Engineer: The target is a polymerase beta nucleotidyltransferase domain-containing protein from the Bacteroidota/Chlorobiota group.

Target sequence: MNILTQHIDQINKLCESNSVRNLFSFGSVNSNKFTIKSDIDLVVEIDDNDPISYAEKYFNLKFKLEELLHRRIDLLEQKAIRNRFLKSEIDRTKVIVYGKSNADLA

Starting nanobody, numbered sequentially: EVQLVESGGGLVQAGGSLRLSCAASGSNVSDYWVGWYRQAPGKQRVVVASIESDGSTHYSNSVKGRFTISRDNAKNTVYLQMNSLKPEDTAVYYCWLMAYGGKSYWGQGTQVTVSS

Modelled complex:
Amino acid sequence: MNILTQHIDQINKLCESNSVRNLFSFGSVNSNKFTIKSDIDLVVEIDDNDPISYAEKYFNLKFKLEELLHRRIDLLEQKAIRNRFLKSEIDRTKVIVYGKSNADLA
Amino acid sequence: EVQLVESGGGLVQAGGSLRLSCAASGSNVSDYWVGWYRQAPGKQRVVVASIESDGSTHYSNSVKGRFTISRDNAKNTVYLQMNSLKPEDTAVYYCWLMAYGGKSYWGQGTQVTVSS
């Protein structure tokens, strides 16, 4: 059971309050290479079209997750990922943490 | 490595003006979404202004008409001109940048204190 699963109820509440459509983990948090010193790599899609409120939700989510998990969070915006090697690596290793509904994920 | 250094904060009387600067290194401010948030003690972070790579600017309702975000690409610096300052504008102001790959950066902040 990884650190994200251990806090899933609180993570779900943070995602709901910040209009998160999808949250994925990737990288070491999904493997036995995860250590007490590892950062947590996440990819987020926030459902908000207003630039000011979007940025507020992004930073609120990032800092509240760091507070909850006591770890540095690399919170990447799915829509801003342009590097095809990074995108391919994320797609290969990503695990869903939060989705608005299971029907949206199917 | 992206680094952001804020400056220009200080103590000012209500109705006064300040100009904050955000000097960037390791990234060009013209290529990314850059903005400012502020945080008062015990309060949540509030995003006040942003400027996109295409030059589009956005403001929170609390600062519209009083604050102006701009950039100087030659100096790799983003500015926040703050006019008609109010005591409720008192906070630490942080510049932030959303870099390629979706990662975010921010500086150490600059204190703005507005006395009545």

Analyst: Every structure and binding outcome here is a prediction, with no measured affinity behind it.

Engineer: If the binder gets Val29Ile and His58Tyr, does binding suffer?

Analyst: Yes, it is predicted to suffer, so the starting design remains the current lead. Neither residue at 29 holds a target contact, and the new CDR2 tyrosine rests on the target's Pro51 and Ile52 as histidine does. The contacts don't explain the drop.

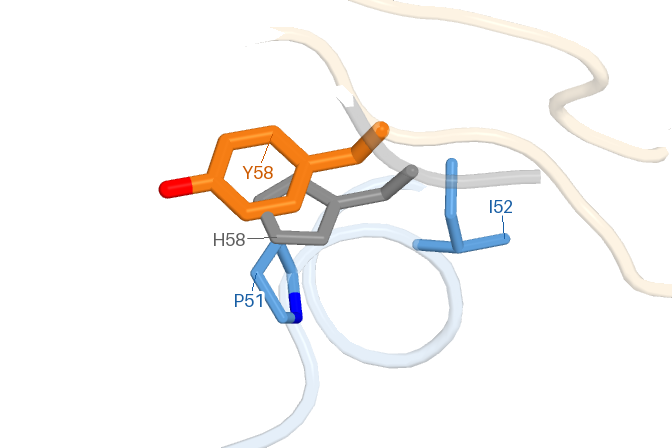
His58Tyr beside Pro51 and Ile52, with the old side chain gray, the new one orange and target residues blue. Each close-up shows one of several predicted models, with close polar atoms joined by dashes; some don't hold up in repeat predictions, and the text doesn't count them.

Engineer: Would Tyr100Gly with Ser104Ala, both in CDR3, hurt binding?

Analyst: No, they should help, and both carry forward into the current lead. Tyr100 lies against the target's Arg82 and Asn83 and hydrogen-bonds to their backbone; glycine instead pairs backbone to backbone with Arg82. Ala104 still covers the target's Tyr58 and Phe59, with a backbone bond to Tyr58 replacing serine's. The binder's Asp31 and Tyr32 now reach Arg82, and its Tyr37 gains Phe59 while Met98 loses it. Less bulk may let the loops settle closer.

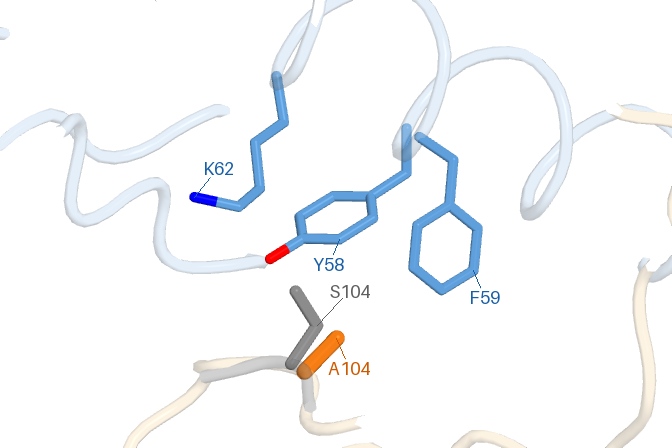
Ser104Ala with the target's Tyr58, Phe59 and Lys62.

Engineer: Does it attach better after Tyr32Phe, His58Asp and Gly102Thr?

Analyst: No, less well in the prediction. Asp58 keeps histidine's contacts, but Thr102 lacks glycine's backbone bond to the target's Glu77, which the binder's Met98 also leaves. Binder positions 31, 32 and 100 all release Arg82. Glycine may allow a backbone shape that threonine resists.

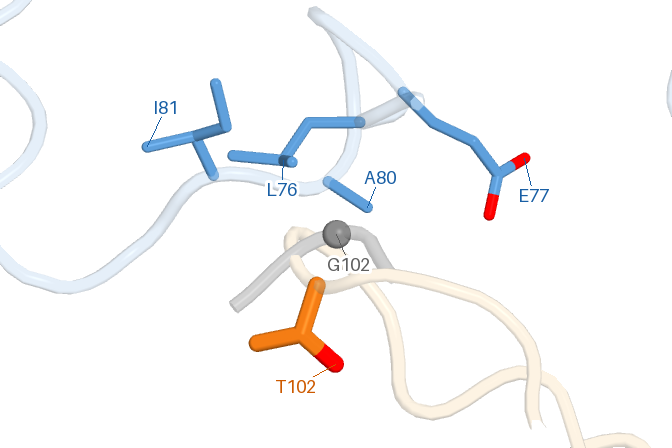
Gly102Thr with the target's Leu76, Glu77, Ala80 and Ile81.

Engineer: How does His58Val plus Ala99Trp compare with the current lead?

Analyst: It probably underperforms by a wide margin. In the lead, His58 sits on the target's Pro51 and Ile52, and Ala99 grazes its Ala80. The variant has no reliable placement, so I can't trace the cause.

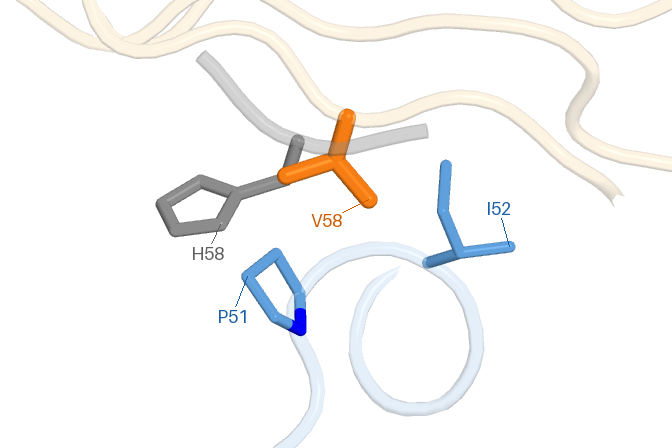
His58Val with the target's Pro51 and Ile52.

Engineer: Is binding tighter or looser with Tyr32Gly, Ala99Thr and Ala104Val?

Analyst: Looser, as modelled. Gly32 has no ring to lay against the target's Arg82, while Thr99 stays marginal. Val104 still meets the target's Tyr58 and Phe59 but loses the backbone bond, and the binder's Trp106 slips off Phe59. A branched side chain may fit this aromatic surface poorly.

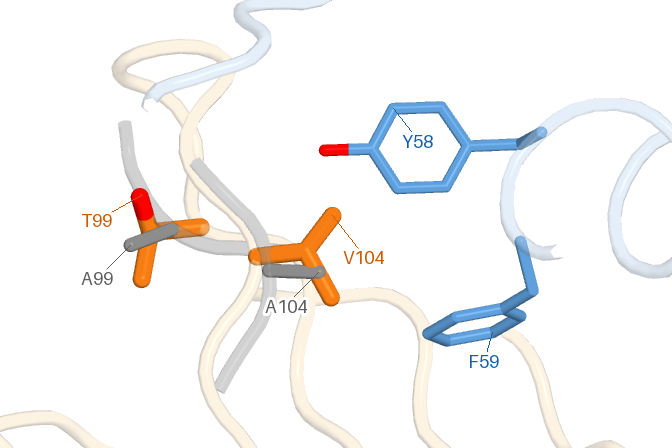
Ala104Val and Ala99Thr with the target's Tyr58 and Phe59.

Engineer: With Trp96Leu and Gly102Arg, would binding suffer?

Analyst: Yes, badly: the prediction finds no convincing binding position. The mutations remove a broad ring from the target's Ala55 and Phe59 and add a long, charged side chain where glycine bonds to its Glu77. Either could be responsible.

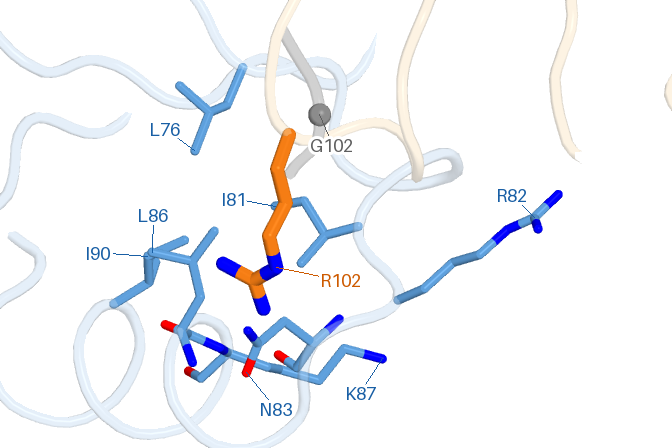
Gly102Arg, laid onto the lead's pose, near the target's Leu76, Ile81, Arg82, Asn83 and Leu86.

Engineer: Would His58Val hurt when paired with Ala99Val?

Analyst: Yes, it is predicted to hurt greatly, again leaving the placement uncertain. A much smaller residue than tryptophan at binder position 99 brings no rescue. That casts suspicion on the shared His58Val, although 99 may tolerate neither replacement.

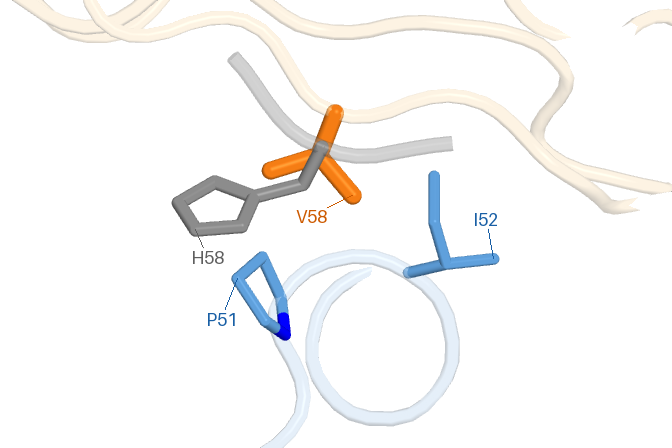
His58Val with the target's Pro51 and Ile52.

Engineer: Do Ala99Ile and Gly100Glu improve attachment?

Analyst: No, it is expected to weaken. Ile99 loses the faint touch on the target's Ala80. Glu100 trades glycine's bond to Arg82 for one to the Asn83 backbone, leaning on both target residues without forming a salt bridge. The binder's Gly101 and Gly102 gain hydrogen bonds, but Asp31 and Tyr32 leave Arg82 and Met98 leaves Glu77, apparently a poor exchange.

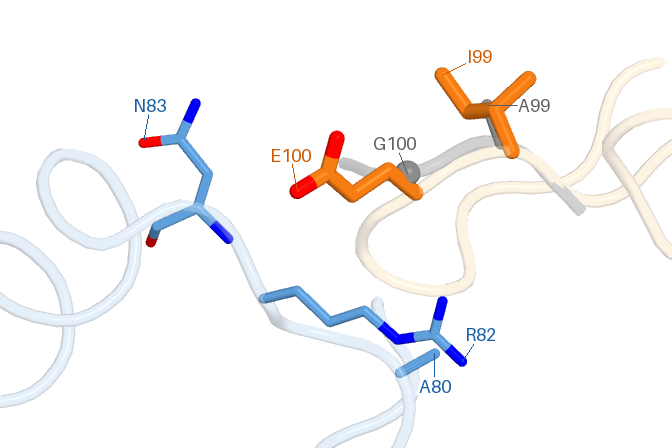
Gly100Glu and Ala99Ile with the target's Ala80, Arg82 and Asn83.

Engineer: How do Tyr32Asn and Trp33Leu, in CDR1, compare?

Analyst: They probably match the current lead, which stays. Asn32 hydrogen-bonds to the target's Arg82 where tyrosine rests against it. Leu33 gives up tryptophan's hold on the target's Pro51, Tyr54 and Ala55. Either that patch contributes little or the new bond compensates.

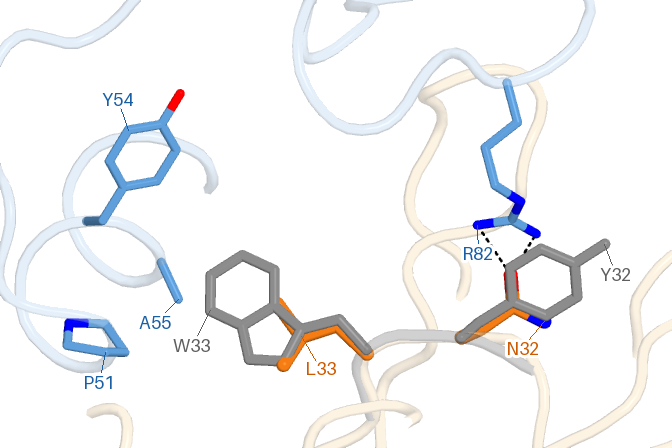
Trp33Leu and Tyr32Asn with the target's Pro51, Tyr54, Ala55 and Arg82.

Engineer: Tighter or looser with Asp31Ser and Gly102Gln?

Analyst: Looser, by the prediction. Gln102 only skims the target's strand from Leu75 to Glu77, without glycine's backbone bond. Binder positions 31, 32 and 100 lose Arg82, and Met98 regaining the target's Phe59 seems too little to compensate.

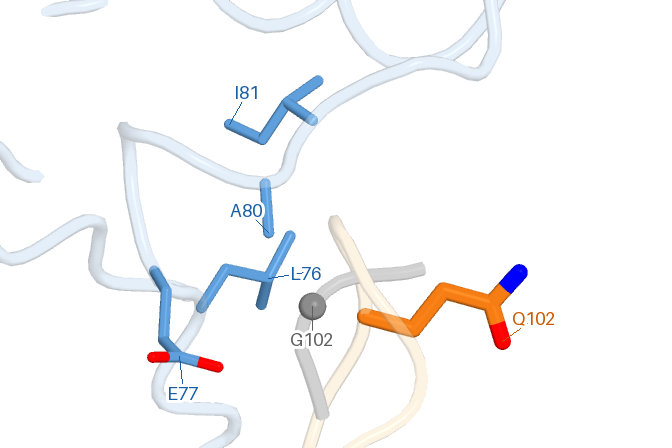
Gly102Gln with the target's Leu76, Glu77, Ala80 and Ile81.

Engineer: If Tyr59Trp and Ala104Ile are made, does binding suffer?

Analyst: Yes, the computed binding declines. Either ring at binder position 59 only brushes the target's Ile52. Ile104, like valine, stays on the target's Tyr58 and Phe59 but drops the backbone bond, suggesting that bulk holds the main chain away.

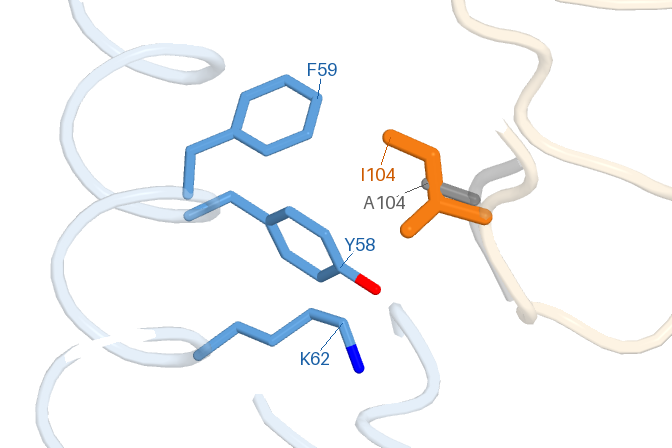
Ala104Ile with the target's Tyr58, Phe59 and Lys62.

Engineer: Would Gly102Met and Ala104Leu hurt?

Analyst: Yes, they are predicted to. Met102 reaches the target's Leu76 and Leu86, and Leu104 adds its Lys62, but both lose their backbone bonds. The binder's Val47 gains Phe59 and Gly101 takes over bonding to Glu77, while Asp31 and Tyr32 leave Arg82 and Met98 leaves Glu77. Extra hydrophobic contact seems not to repay the rearrangement.

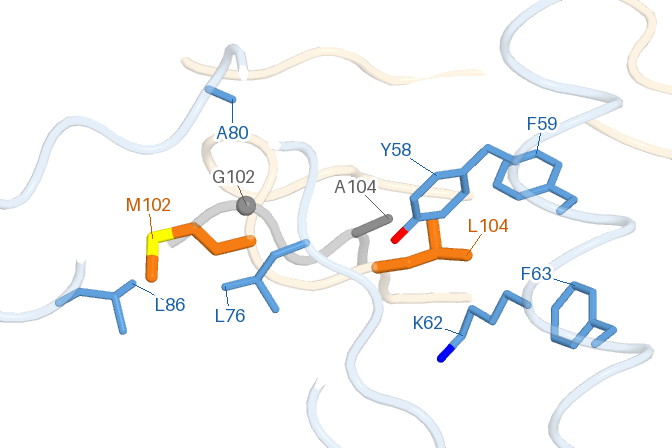
Gly102Met and Ala104Leu with the target's Tyr58, Phe59, Lys62, Leu76 and Leu86.

Engineer: Does it attach better with Ser53His, Met98Phe and Gly101Ala?

Analyst: No, less well as modelled. Binder position 53 stays off the target, and 101 stays marginal. Phe98 keeps methionine's contacts with the target's Tyr58 and Glu77 and swaps Ala80 for Phe59. The binder's Asp31 and Tyr32 lose Arg82, which may explain the decline, though no single mutation can be blamed.

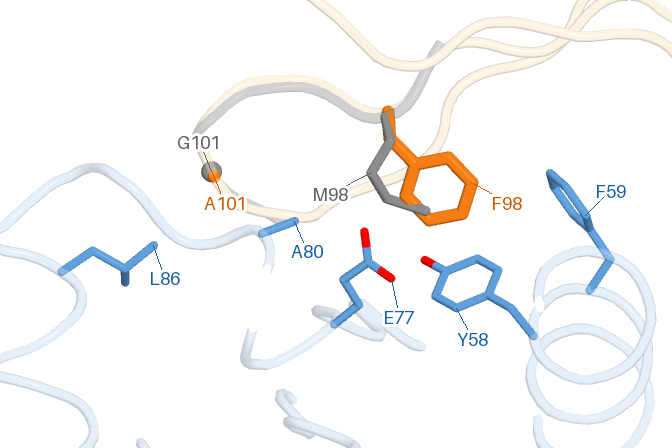
Met98Phe and Gly101Ala with the target's Tyr58, Phe59, Glu77, Ala80 and Leu86.

Engineer: Evaluate His58Tyr with Ala104Ser.

Analyst: That design probably falls far below the current lead. The new tyrosine keeps histidine's contacts with the target's Pro51 and Ile52. Ser104 hydrogen-bonds to the target's Tyr58, but it and the binder's Tyr37 both lose Phe59. These modest changes don't fully explain so large a drop.

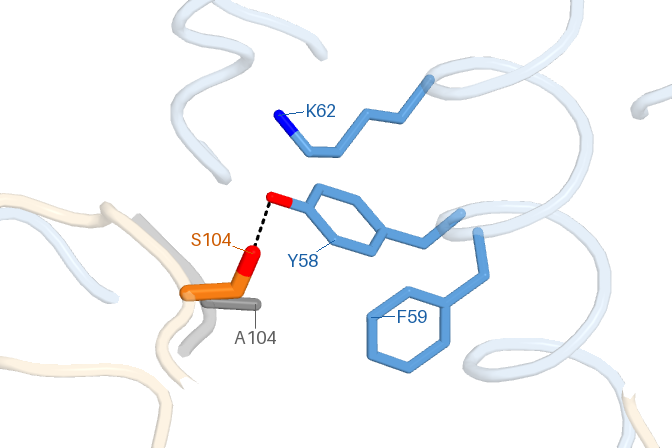
Ala104Ser with the target's Tyr58, Phe59 and Lys62.

Engineer: Do Gly100Tyr and Gly102Thr tighten or loosen binding?

Analyst: They are expected to loosen it. The glycines' backbone bonds to the target's Arg82 and Glu77 disappear, and the binder's Asp31, Tyr32 and Met98 lose contacts there too. Tyr100 settles on the target's Ala80 instead, and Gly101 bonds to it, suggesting a displaced loop.

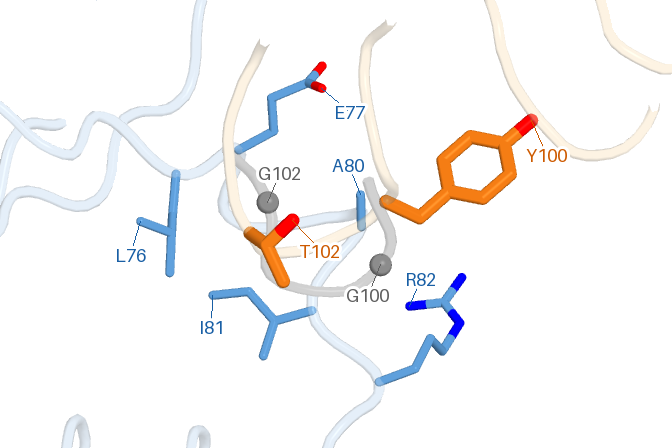
Gly102Thr and Gly100Tyr with the target's Leu76, Glu77, Ala80, Ile81 and Arg82.

Engineer: Would binding suffer with His58Asn, Gly102Thr and Ala104Ser?

Analyst: Yes, in the prediction. Asn58 keeps histidine's contacts, and Ser104 hydrogen-bonds to the target's Tyr58 while staying on Phe59, which the binder's Tyr37 loses. As in the other Thr102 designs, the backbone bond to Glu77 goes, along with CDR1's hold on Arg82.

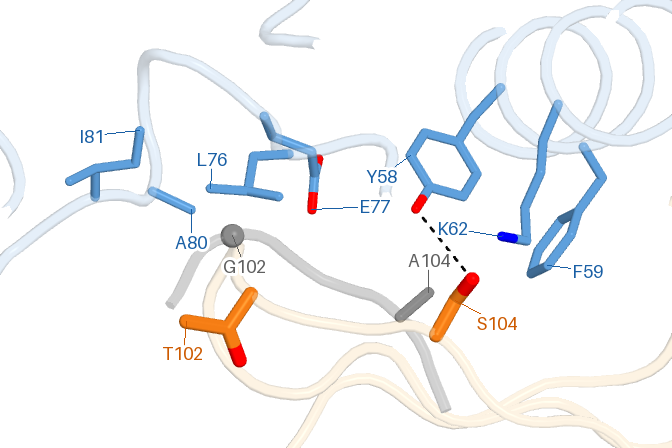
Ala104Ser and Gly102Thr with the target's Tyr58, Phe59, Leu76 and Glu77.

Engineer: Would His58Met, Trp96Tyr and Ala99Thr hurt?

Analyst: Yes, severely, with no trustworthy pose predicted. Thr99 appears earlier in a design that still docks, so suspicion leans toward removing histidine from the target's Pro51 and Ile52, or tryptophan from its Ala55 and Phe59.

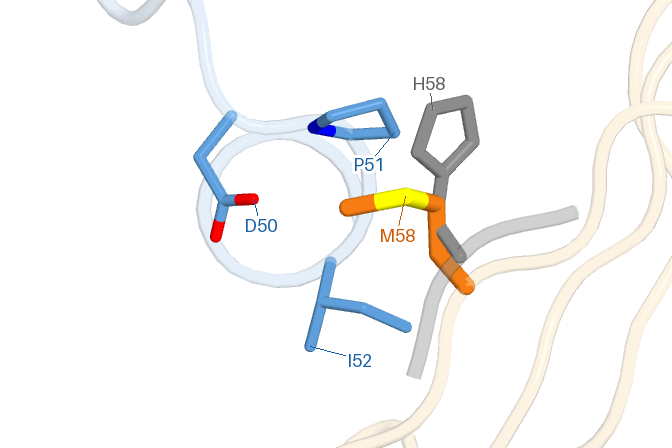
His58Met with the target's Asp50, Pro51 and Ile52.

Engineer: Does it attach better after Val34Thr, Met98Phe and Lys103Arg?

Analyst: Yes, it is predicted to, and all three carry forward. Position 34 makes no steady target contact either way. Phe98 again adds the target's Phe59 to Tyr58 and Glu77, and Arg103 keeps lysine's salt bridge to its Asp74. Ala104 loses its backbone bond, so that bond isn't essential. Unlike in the earlier Phe98 design, CDR1 keeps Arg82, which may let the aromatic packing pay off, but no mutation is isolated.

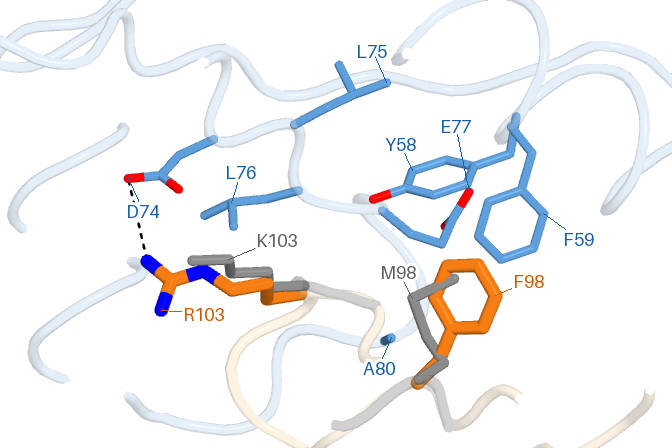
Met98Phe and Lys103Arg with the target's Tyr58, Phe59, Asp74 and Glu77.

Engineer: Which design is best overall?

Analyst: That last one, predicted to bind far better than the start, with a confident interface. It carries Val34Thr, Met98Phe, Tyr100Gly, Lys103Arg and Ser104Ala.

Final sequence: EVQLVESGGGLVQAGGSLRLSCAASGSNVSDYWTGWYRQAPGKQRVVVASIESDGSTHYSNSVKGRFTISRDNAKNTVYLQMNSLKPEDTAVYYCWLFAGGGRAYWGQGTQVTVSS

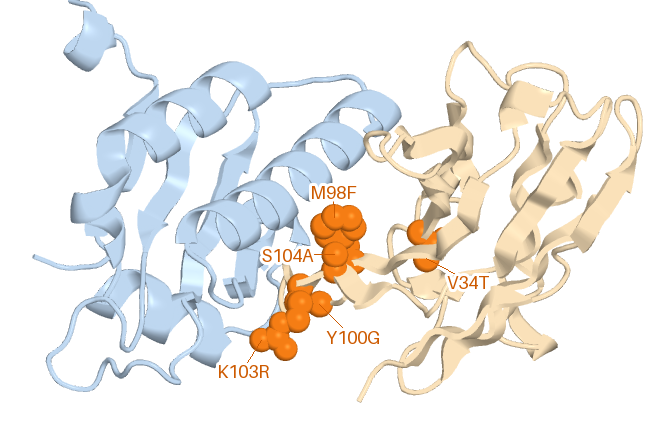
The final complex, target pale blue and binder pale orange, with side chains that differ from the start as orange spheres.

Engineer: What does this target want from a binder?

Analyst: The predictions favor covering its helical face, especially Tyr58, Phe59 and Phe63, with the binder's aromatic Tyr37, Trp96, Phe98 and Trp106 and a small Ala104. They favor His58 against the target's Pro51 and Ile52, and a positive residue at binder position 103 facing Asp74. Binder glycines at 100 and 102 supply backbone bonds to Arg82 and Glu77, while Asp31 and Tyr32 also hold Arg82; asparagine may serve at 32.

They disfavor enlarging binder positions 99 to 102 or 104, replacing His58 or Trp96, and pulling CDR1 off Arg82. Every design combines mutations, so these are patterns across designs, with no residue's effect established alone.